User: The target is a polymerase nucleotidyl transferase domain-containing protein from the Terrabacteria group: MDKQQVLDKLNAHKERLDKFAVKALFLFGSVARDEASPDSDVDFLVEFERPVGLFTLLSLKAYLEELLGCSVDVGTPSSLRPHLRETVLKEAIRAV
The starting design is a 92-residue minibinder: GIDKIVRDFKRDLDRLIRNGDLYNAEKSLKVLRKFDRKRVRYYLENPVELGMSIGNDPERGVRFRFRYYDDDGENRLLIFYFPEEVMRRELQ

Predicted starting complex, target first:
């Protein structure tokens, strides 16, 4: 799935993301760089409105995979290696 | 300190994953959050302190990453795998 397809899908369903306490969702990685292959995961950074537990993060991942029809990696910005954070945040595209 | 909390959390989470009890894995994460509510809340609101991501591993199933700074200030990564069979059963 290419960058524009991901962005269009997320925009069409953005109100559903409120149920997961999502404040913002950012696309990064190979899809954001237009370098994705058919086997590529779609990588997201998420900011939550409030602290969430493991099930919320798992449920969000499952929802995004169902919506997009491909493998998803979703995490908070602090899950990134410290010296990769600036690079990733510069390439990130706000999807929601 | 935070090292003991993370070590206890890892031991509990590894045991629950090994036994296929995803529900208690979330309970273990909630215990970490309750041990020092102000510190855990601070970490969740300040992304350089606590980090979580969930992805996929083709052979091992759902991959959970937990990134934190230890008591010496070193950035550490804790990785867990939830087998897909366990995930399907618990979420259905």
């Amino acid at each position: 799935m290419d960058k524009q397809q991901v962005l269009d899908k997320l925009n069409a369903h953005k109100e559903r993301l409120d149920k997961f306490a999502v404040k913002a969702l950012f696309l990064f990685g190979s899809v954001a760089r237009d370098e994705a292959s058919p086997d590529s995961d779609v990588d997201f950074l998420v900011e939550f409105e409030r602290p969430v537990g493991l099930f919320t993060l798992l449920s969000l991942k499952a929802y995004l995979e169902e919506l997009l029809g491909c493998s998803v990696d979703v995490g908070t910005p602090s899950s990134l290696r410290p010296h990769l954070r600036e690079t990733v945040l510069k390439e990130a595209i706000r999807a929601v | 300190g935070i090292d003991k909390i993370v070590r206890d959390f890892k031991r509990d989470l590894d045991r629950l994953i090994r036994n296929g009890d995803l529900y208690n894995a979330e309970k273990s994460l909630k215990v970490l959050r309750k041990f020092d509510r102000k510190r855990v809340r601070y970490y969740l609101e300040n992304p350089v302190e606590l980090g979580m991501s969930i992805g996929n591993d083709p052979e091992r199933g759902v991959r959970f990453r937990f990134r934190y700074y230890d008591d010496d200030g070193e950035n550490r990564l804790l990785i867990f795998y939830f087998p897909e069979e366990v995930m399907r059963r618990e979420l259905q």
How does it sit?

Expert: All structures and binding effects here are computed, not measured. The binder's first strand pairs with the target's backbone, Met52 with target Thr76 and Ile54 with target Val74. Both binder side chains lean on the target helix carrying Leu57. Binder Arg63 forms a salt bridge with target Asp73.

User: Binder Tyr43 (second helix), Phe66 (second strand) and Leu91 (third helix) make no lasting target contact. Is binding worse or better with Tyr43→Arg/Phe66→Ile/Leu91→Lys?

Expert: Better, in the prediction, so this becomes the parent for further edits. The new residues make no lasting contact either. Binder Glu26 reaches target Gly53 and Leu54, suggesting an indirect effect that cannot be assigned to one edit.

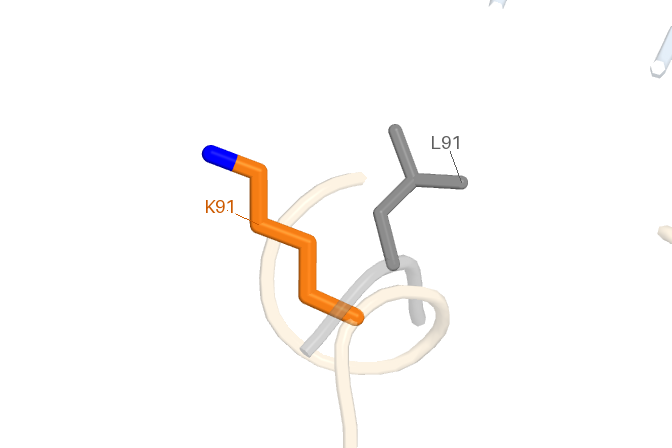
Leu91→Lys, old side chain gray and new orange; target residues, blue in close-ups, are too distant to appear. Only one of the repeated predictions is pictured each time, with dashes for its possible hydrogen bonds; the text counts only contacts that most of the models share.

User: Binder Met52 rests on target Leu57, Gly55 skims target Asp73 from the same strand, and Met87, in the third helix, meets target Leu58. How does Met52→Ile/Gly55→Ser/Met87→Pro affect the bound state?

Expert: It is predicted to be greatly destabilised, with no reliable placement of the binder. Proline may break the helix, or the other edits may crowd the paired strand.

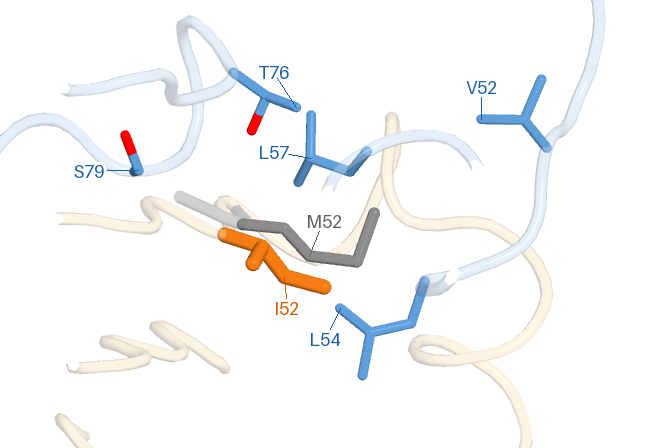
Met52→Ile with target Leu54, Leu57 and Thr76.

User: Binder loop residue Leu22 touches target Phe55. On the binder's strands, Asn56 hydrogen-bonds to target Lys61, Glu65 and Ser71, and Tyr69 grazes target Pro82. Would Leu22→Ile/Asn56→Val/Tyr69→Arg leave binding unaffected?

Expert: No, predicted binding drops sharply, and no convincing complex forms. Valine cannot make asparagine's side-chain hydrogen bonds, which may contribute.

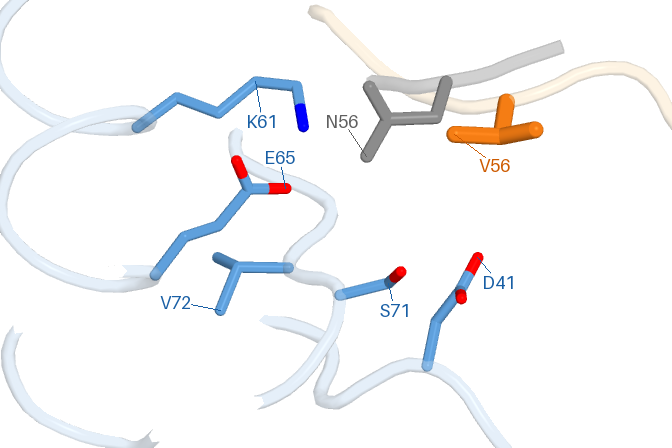
Asn56→Val with target Lys61, Glu65 and Ser71.

User: Arg39, in the binder's second helix, has no consistent target partner. Is binding lower or higher after Arg39→Ile?

Expert: Much higher, as modelled, making this the parent. Ile39 has no consistent partner either, but binder Leu32 and Arg33 now meet target Phe55, and binder Phe35 meets target Leu54, while binder Glu26 and Leu29 lose contacts. The helix seems to settle differently against this hydrophobic patch.

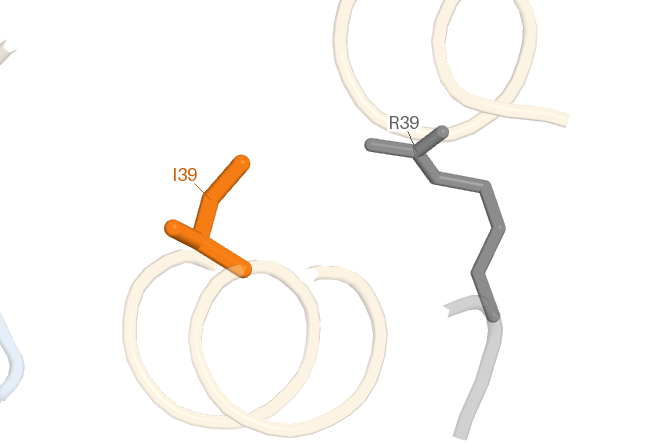
Arg39→Ile, with the old binder superimposed on the new pose and no target residue near enough to draw.

User: Asn75, on the binder's third strand, lies against target Pro82. Should Asn75→Asp go into affinity maturation?

Expert: Optional; predicted binding seems unaffected, and the parent stays. Aspartate only brushes the proline, suggesting a minor contact.

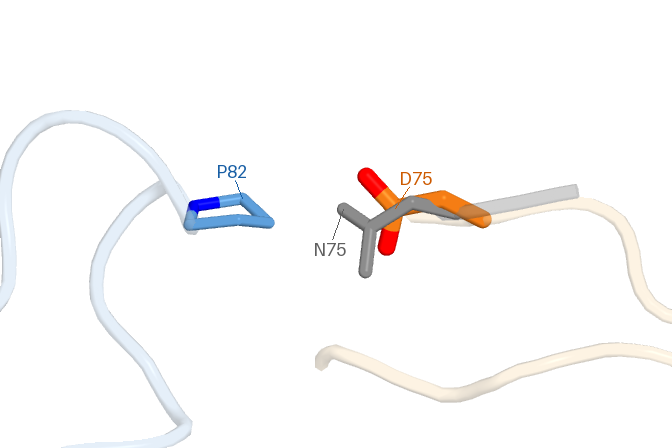
Asn75→Asp with target Pro82.

User: Binder Asp36, in the second helix, hydrogen-bonds to target Leu54's backbone. Binder Met52 touches target Val52, Gly53, Leu54 and Leu57, and binder Lys91 touches target Ala62. Is binding gained or reduced with Asp36→Asn/Met52→Ala/Lys91→Leu?

Expert: Gained, by prediction, and this becomes the parent. Asn36 keeps the hydrogen bond, and Ala52 keeps the strand pairing while giving up side-chain packing. The restored Leu91 covers target Leu58, Ser59 and Ala62. That broader hydrophobic contact may help, though no edit is isolated.

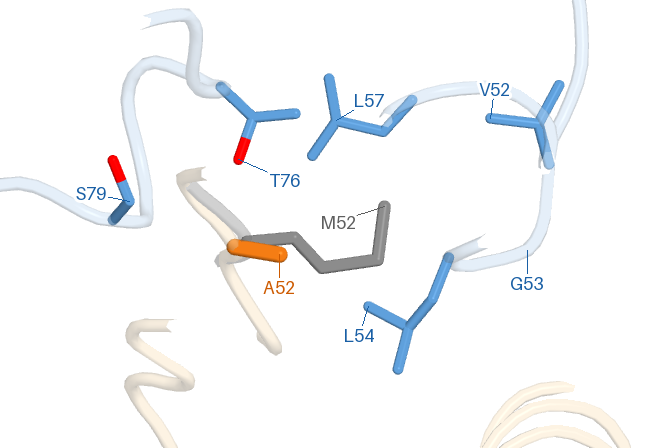
Met52→Ala with target Val52, Leu54, Leu57 and Thr76.

User: Binder Phe35 sits against target Leu54, while the backbones of binder Leu50, in a loop, and Ala52 bond to target Ser78 and Thr76 respectively. Is binding worse or better with Phe35→Ser/Leu50→Gln/Ala52→Gly?

Expert: Far worse, in the prediction, with no dependable pose. Serine presumably sacrifices hydrophobic cover, and glycine may loosen the strand.

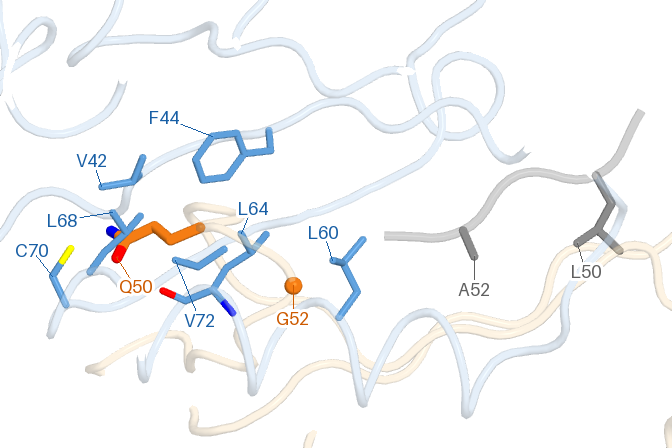
Ala52→Gly/Leu50→Gln overlaid on the parent's pose, with target Val42, Phe44, Leu60 and Val72.

User: Binder Ile54 nestles against target Leu57, Leu58 and Lys61. How would you characterise the impact of Ile54→Leu on the bound state?

Expert: The modelled bound state is essentially unaltered, so the parent stays. Leucine keeps the packing and strand pairing, probably because it is similarly sized and hydrophobic.

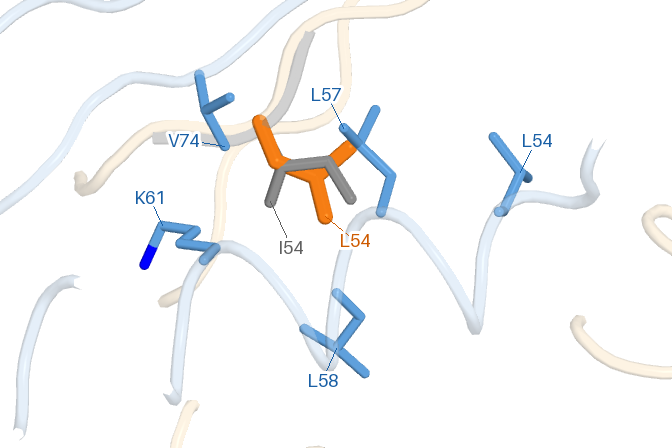
Ile54→Leu with target Leu57, Leu58, Lys61 and Val74.

User: Binder Ala52 and Ile54 pair with the target's backbone, and binder Leu91 lies along its helix. Would Ala52→Val/Ile54→Phe/Leu91→Ile leave binding unaffected?

Expert: No, computed binding falls steeply. The pairing survives, both new strand residues reach target Leu54, and binder Ile91 loses target Ser59. These contacts hardly explain the drop, though added bulk might strain the fit.

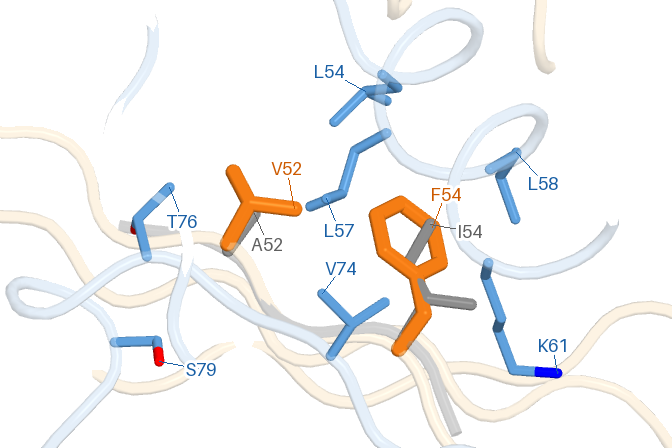
Ile54→Phe/Ala52→Val with target Leu54, Leu57, Leu58 and Thr76.

User: Binder loop residue Glu49 forms a salt bridge with target Arg85. Binder Arg67, on the second strand, bonds to the backbone of target Ser79 and Leu80, and binder Ile54 contacts the target helix. Is binding lower or higher after Glu49→Asn/Ile54→Glu/Arg67→Tyr?

Expert: Much lower, as predicted. Asn49 trades the salt bridge for bonds to target Thr76 and Ser79, Tyr67 loses arginine's hydrogen bonds, and Glu54 loses both packing and strand pairing. A charge probably suits the target's leucines poorly.

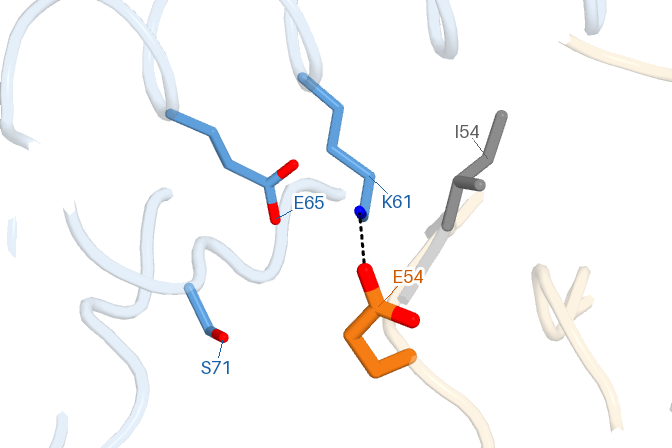
Ile54→Glu with target Lys61, Glu65 and Ser71, the old binder superimposed on the new pose.

User: Binder Leu50 bonds to target Ser78, which neighbouring Gly51 just brushes, and binder Arg67 holds target Ser79 and Leu80. Should Leu50→Ile/Gly51→Val/Arg67→Gly go into affinity maturation?

Expert: No; it is predicted to undermine binding severely. Val51 presses on target Ser78 and Ser79, while Ile50 and Gly67 make no lasting contact. Crowding and lost hydrogen bonds could both matter.

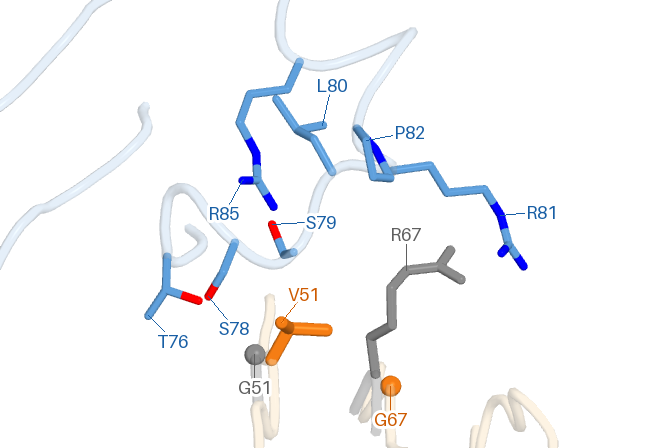
Arg67→Gly/Gly51→Val with target Ser78, Ser79, Leu80 and Arg81.

User: Binder Asn36 bonds to target Leu54's backbone. On the binder's third helix, Met87 touches target Leu58 and Glu90 touches target Phe55. Is binding gained or reduced with Asn36→Tyr/Met87→Tyr/Glu90→Met?

Expert: Reduced, as modelled. Tyr87 and Met90 both meet target Leu58. Tyr36 lies against target Gly53 and Leu54 without the hydrogen bond, and binder Phe35 loses its contact. The backbone at the start of that target helix may prefer a small polar partner.

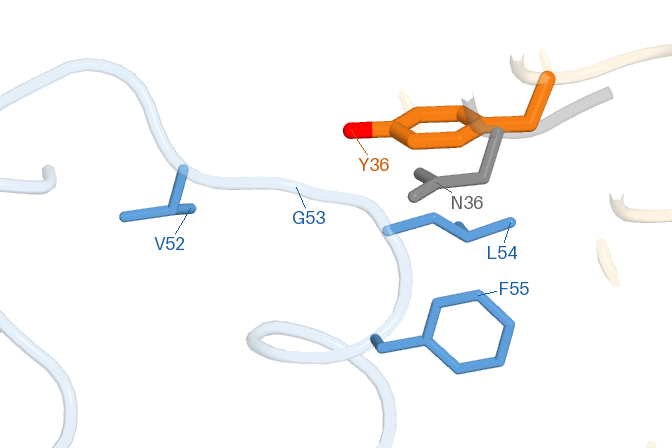
Asn36→Tyr with target Gly53, Leu54 and Phe55.

User: Binder Phe35 rests on target Leu54. Is binding worse or better with Phe35→Leu?

Expert: Neither; predicted binding is about the same, and the parent stays. Leucine keeps the contact, so an aromatic ring seems unnecessary.

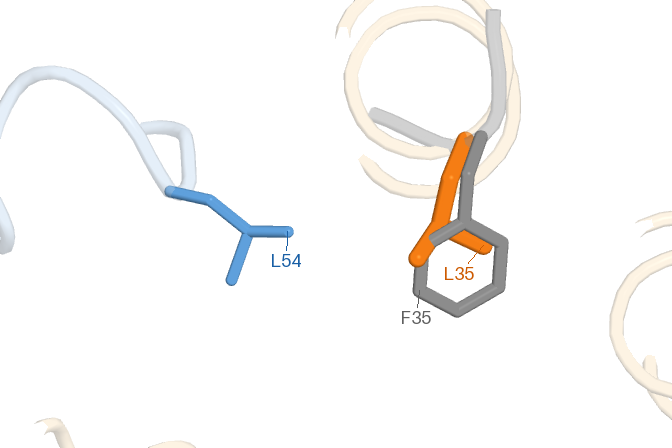
Phe35→Leu with target Leu54.

User: Binder Gly51 and Gly55 lightly touch the target around Ser78 and Asp73, and binder Asn56 bonds to target Lys61, Glu65 and Ser71. What does Gly51→Ala/Gly55→Ser/Asn56→Tyr do to the bound state?

Expert: It is predicted to be destabilised. Ala51 meets target Ser78 and Ser55 meets target Asp73, but Tyr56 loses the hydrogen bonds, and binder Glu49 and Arg63 lose their salt bridges. Extra bulk may displace these polar pairings.

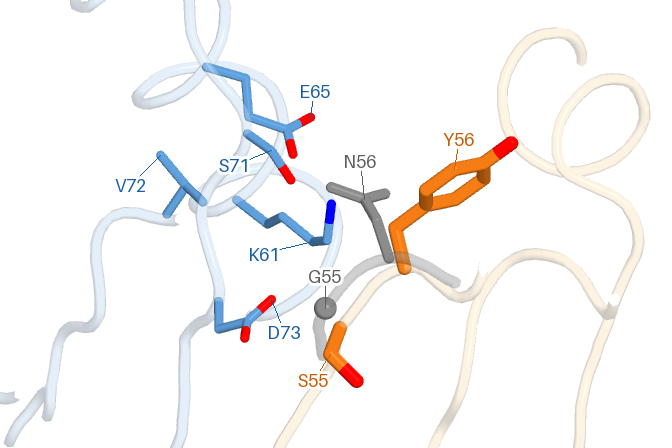
Asn56→Tyr/Gly55→Ser with target Lys61, Glu65, Ser71 and Asp73.

User: Binder Leu32 and Glu90 both touch target Phe55, and binder Gly51 skims target Ser78. Would Leu32→Phe/Gly51→Ala/Glu90→His leave binding unaffected?

Expert: No, binding is expected to drop. Phe32 and His90 keep contact with target Phe55, and Phe32 adds target Leu54. Ala51 again meets target Ser78 as binder Glu49 loses its salt bridge, which casts suspicion on the alanine without isolating it.

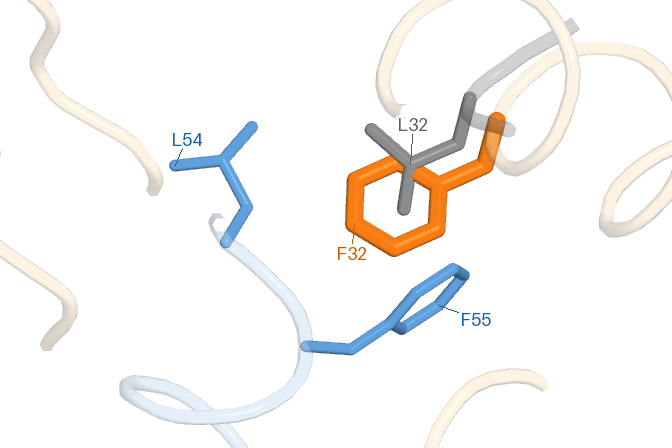
Leu32→Phe with target Leu54 and Phe55.

User: Ile66, on the binder's second strand, now touches target Leu54. Is binding lower or higher after Ile66→Met?

Expert: Neither; computed binding is essentially the same, so the parent stays. Methionine loses the contact, suggesting it contributes little.

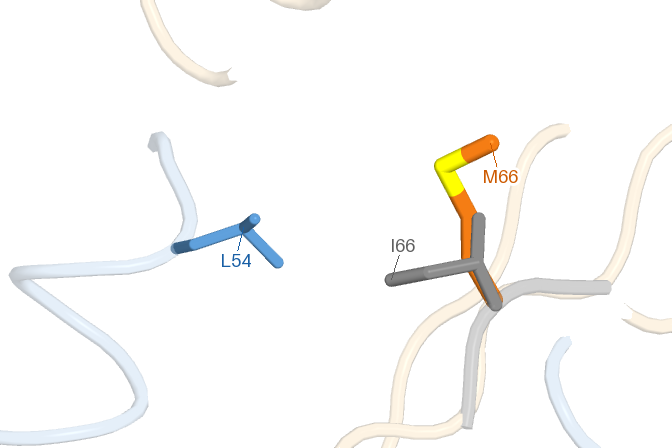
Ile66→Met with target Leu54.

User: Which design is best overall?

Expert: The parent carrying Asp36→Asn/Arg39→Ile/Tyr43→Arg/Met52→Ala/Phe66→Ile has a confidently modelled interface and is predicted to bind far better than the start: GIDKIVRDFKRDLDRLIRNGDLYNAEKSLKVLRKFNRKIVRYRLENPVELGASIGNDPERGVRFRIRYYDDDGENRLLIFYFPEEVMRRELQ

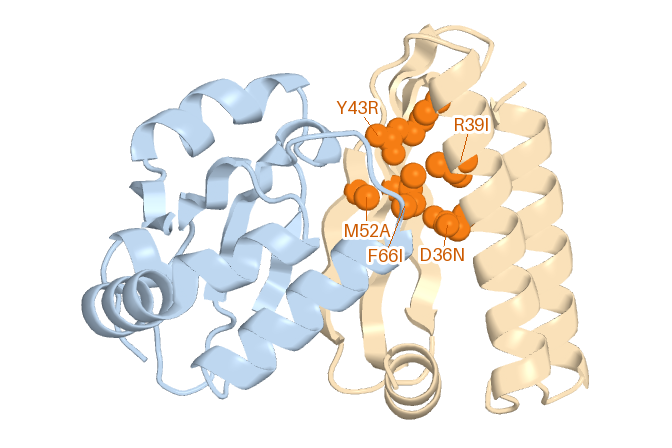
The final complex, target pale blue and binder pale orange, with side chains that differ from the start as orange spheres.

User: What does this target want from a binder?

Expert: The predictions favor a strand paired with target Val74 and Thr76, with glycine at binder position 51, alanine sufficing at 52, and isoleucine or leucine at 54. They favor hydrophobic cover for target Leu54, Phe55 and Leu58, supplied by binder Leu32, phenylalanine or leucine at 35, Met87 and Leu91. Binder Ile39 gives the only gain traced to one edit, apparently indirectly. Around this core, they favor keeping binder Asn36, Asn56 and Arg67 for hydrogen bonds, and Glu49 and Arg63 for salt bridges.

They disfavor crowding the binder's strand glycines, a charge or ring at its position 54, proline in its third helix, and removing those polar partners, although each of these warnings rests on combined edits.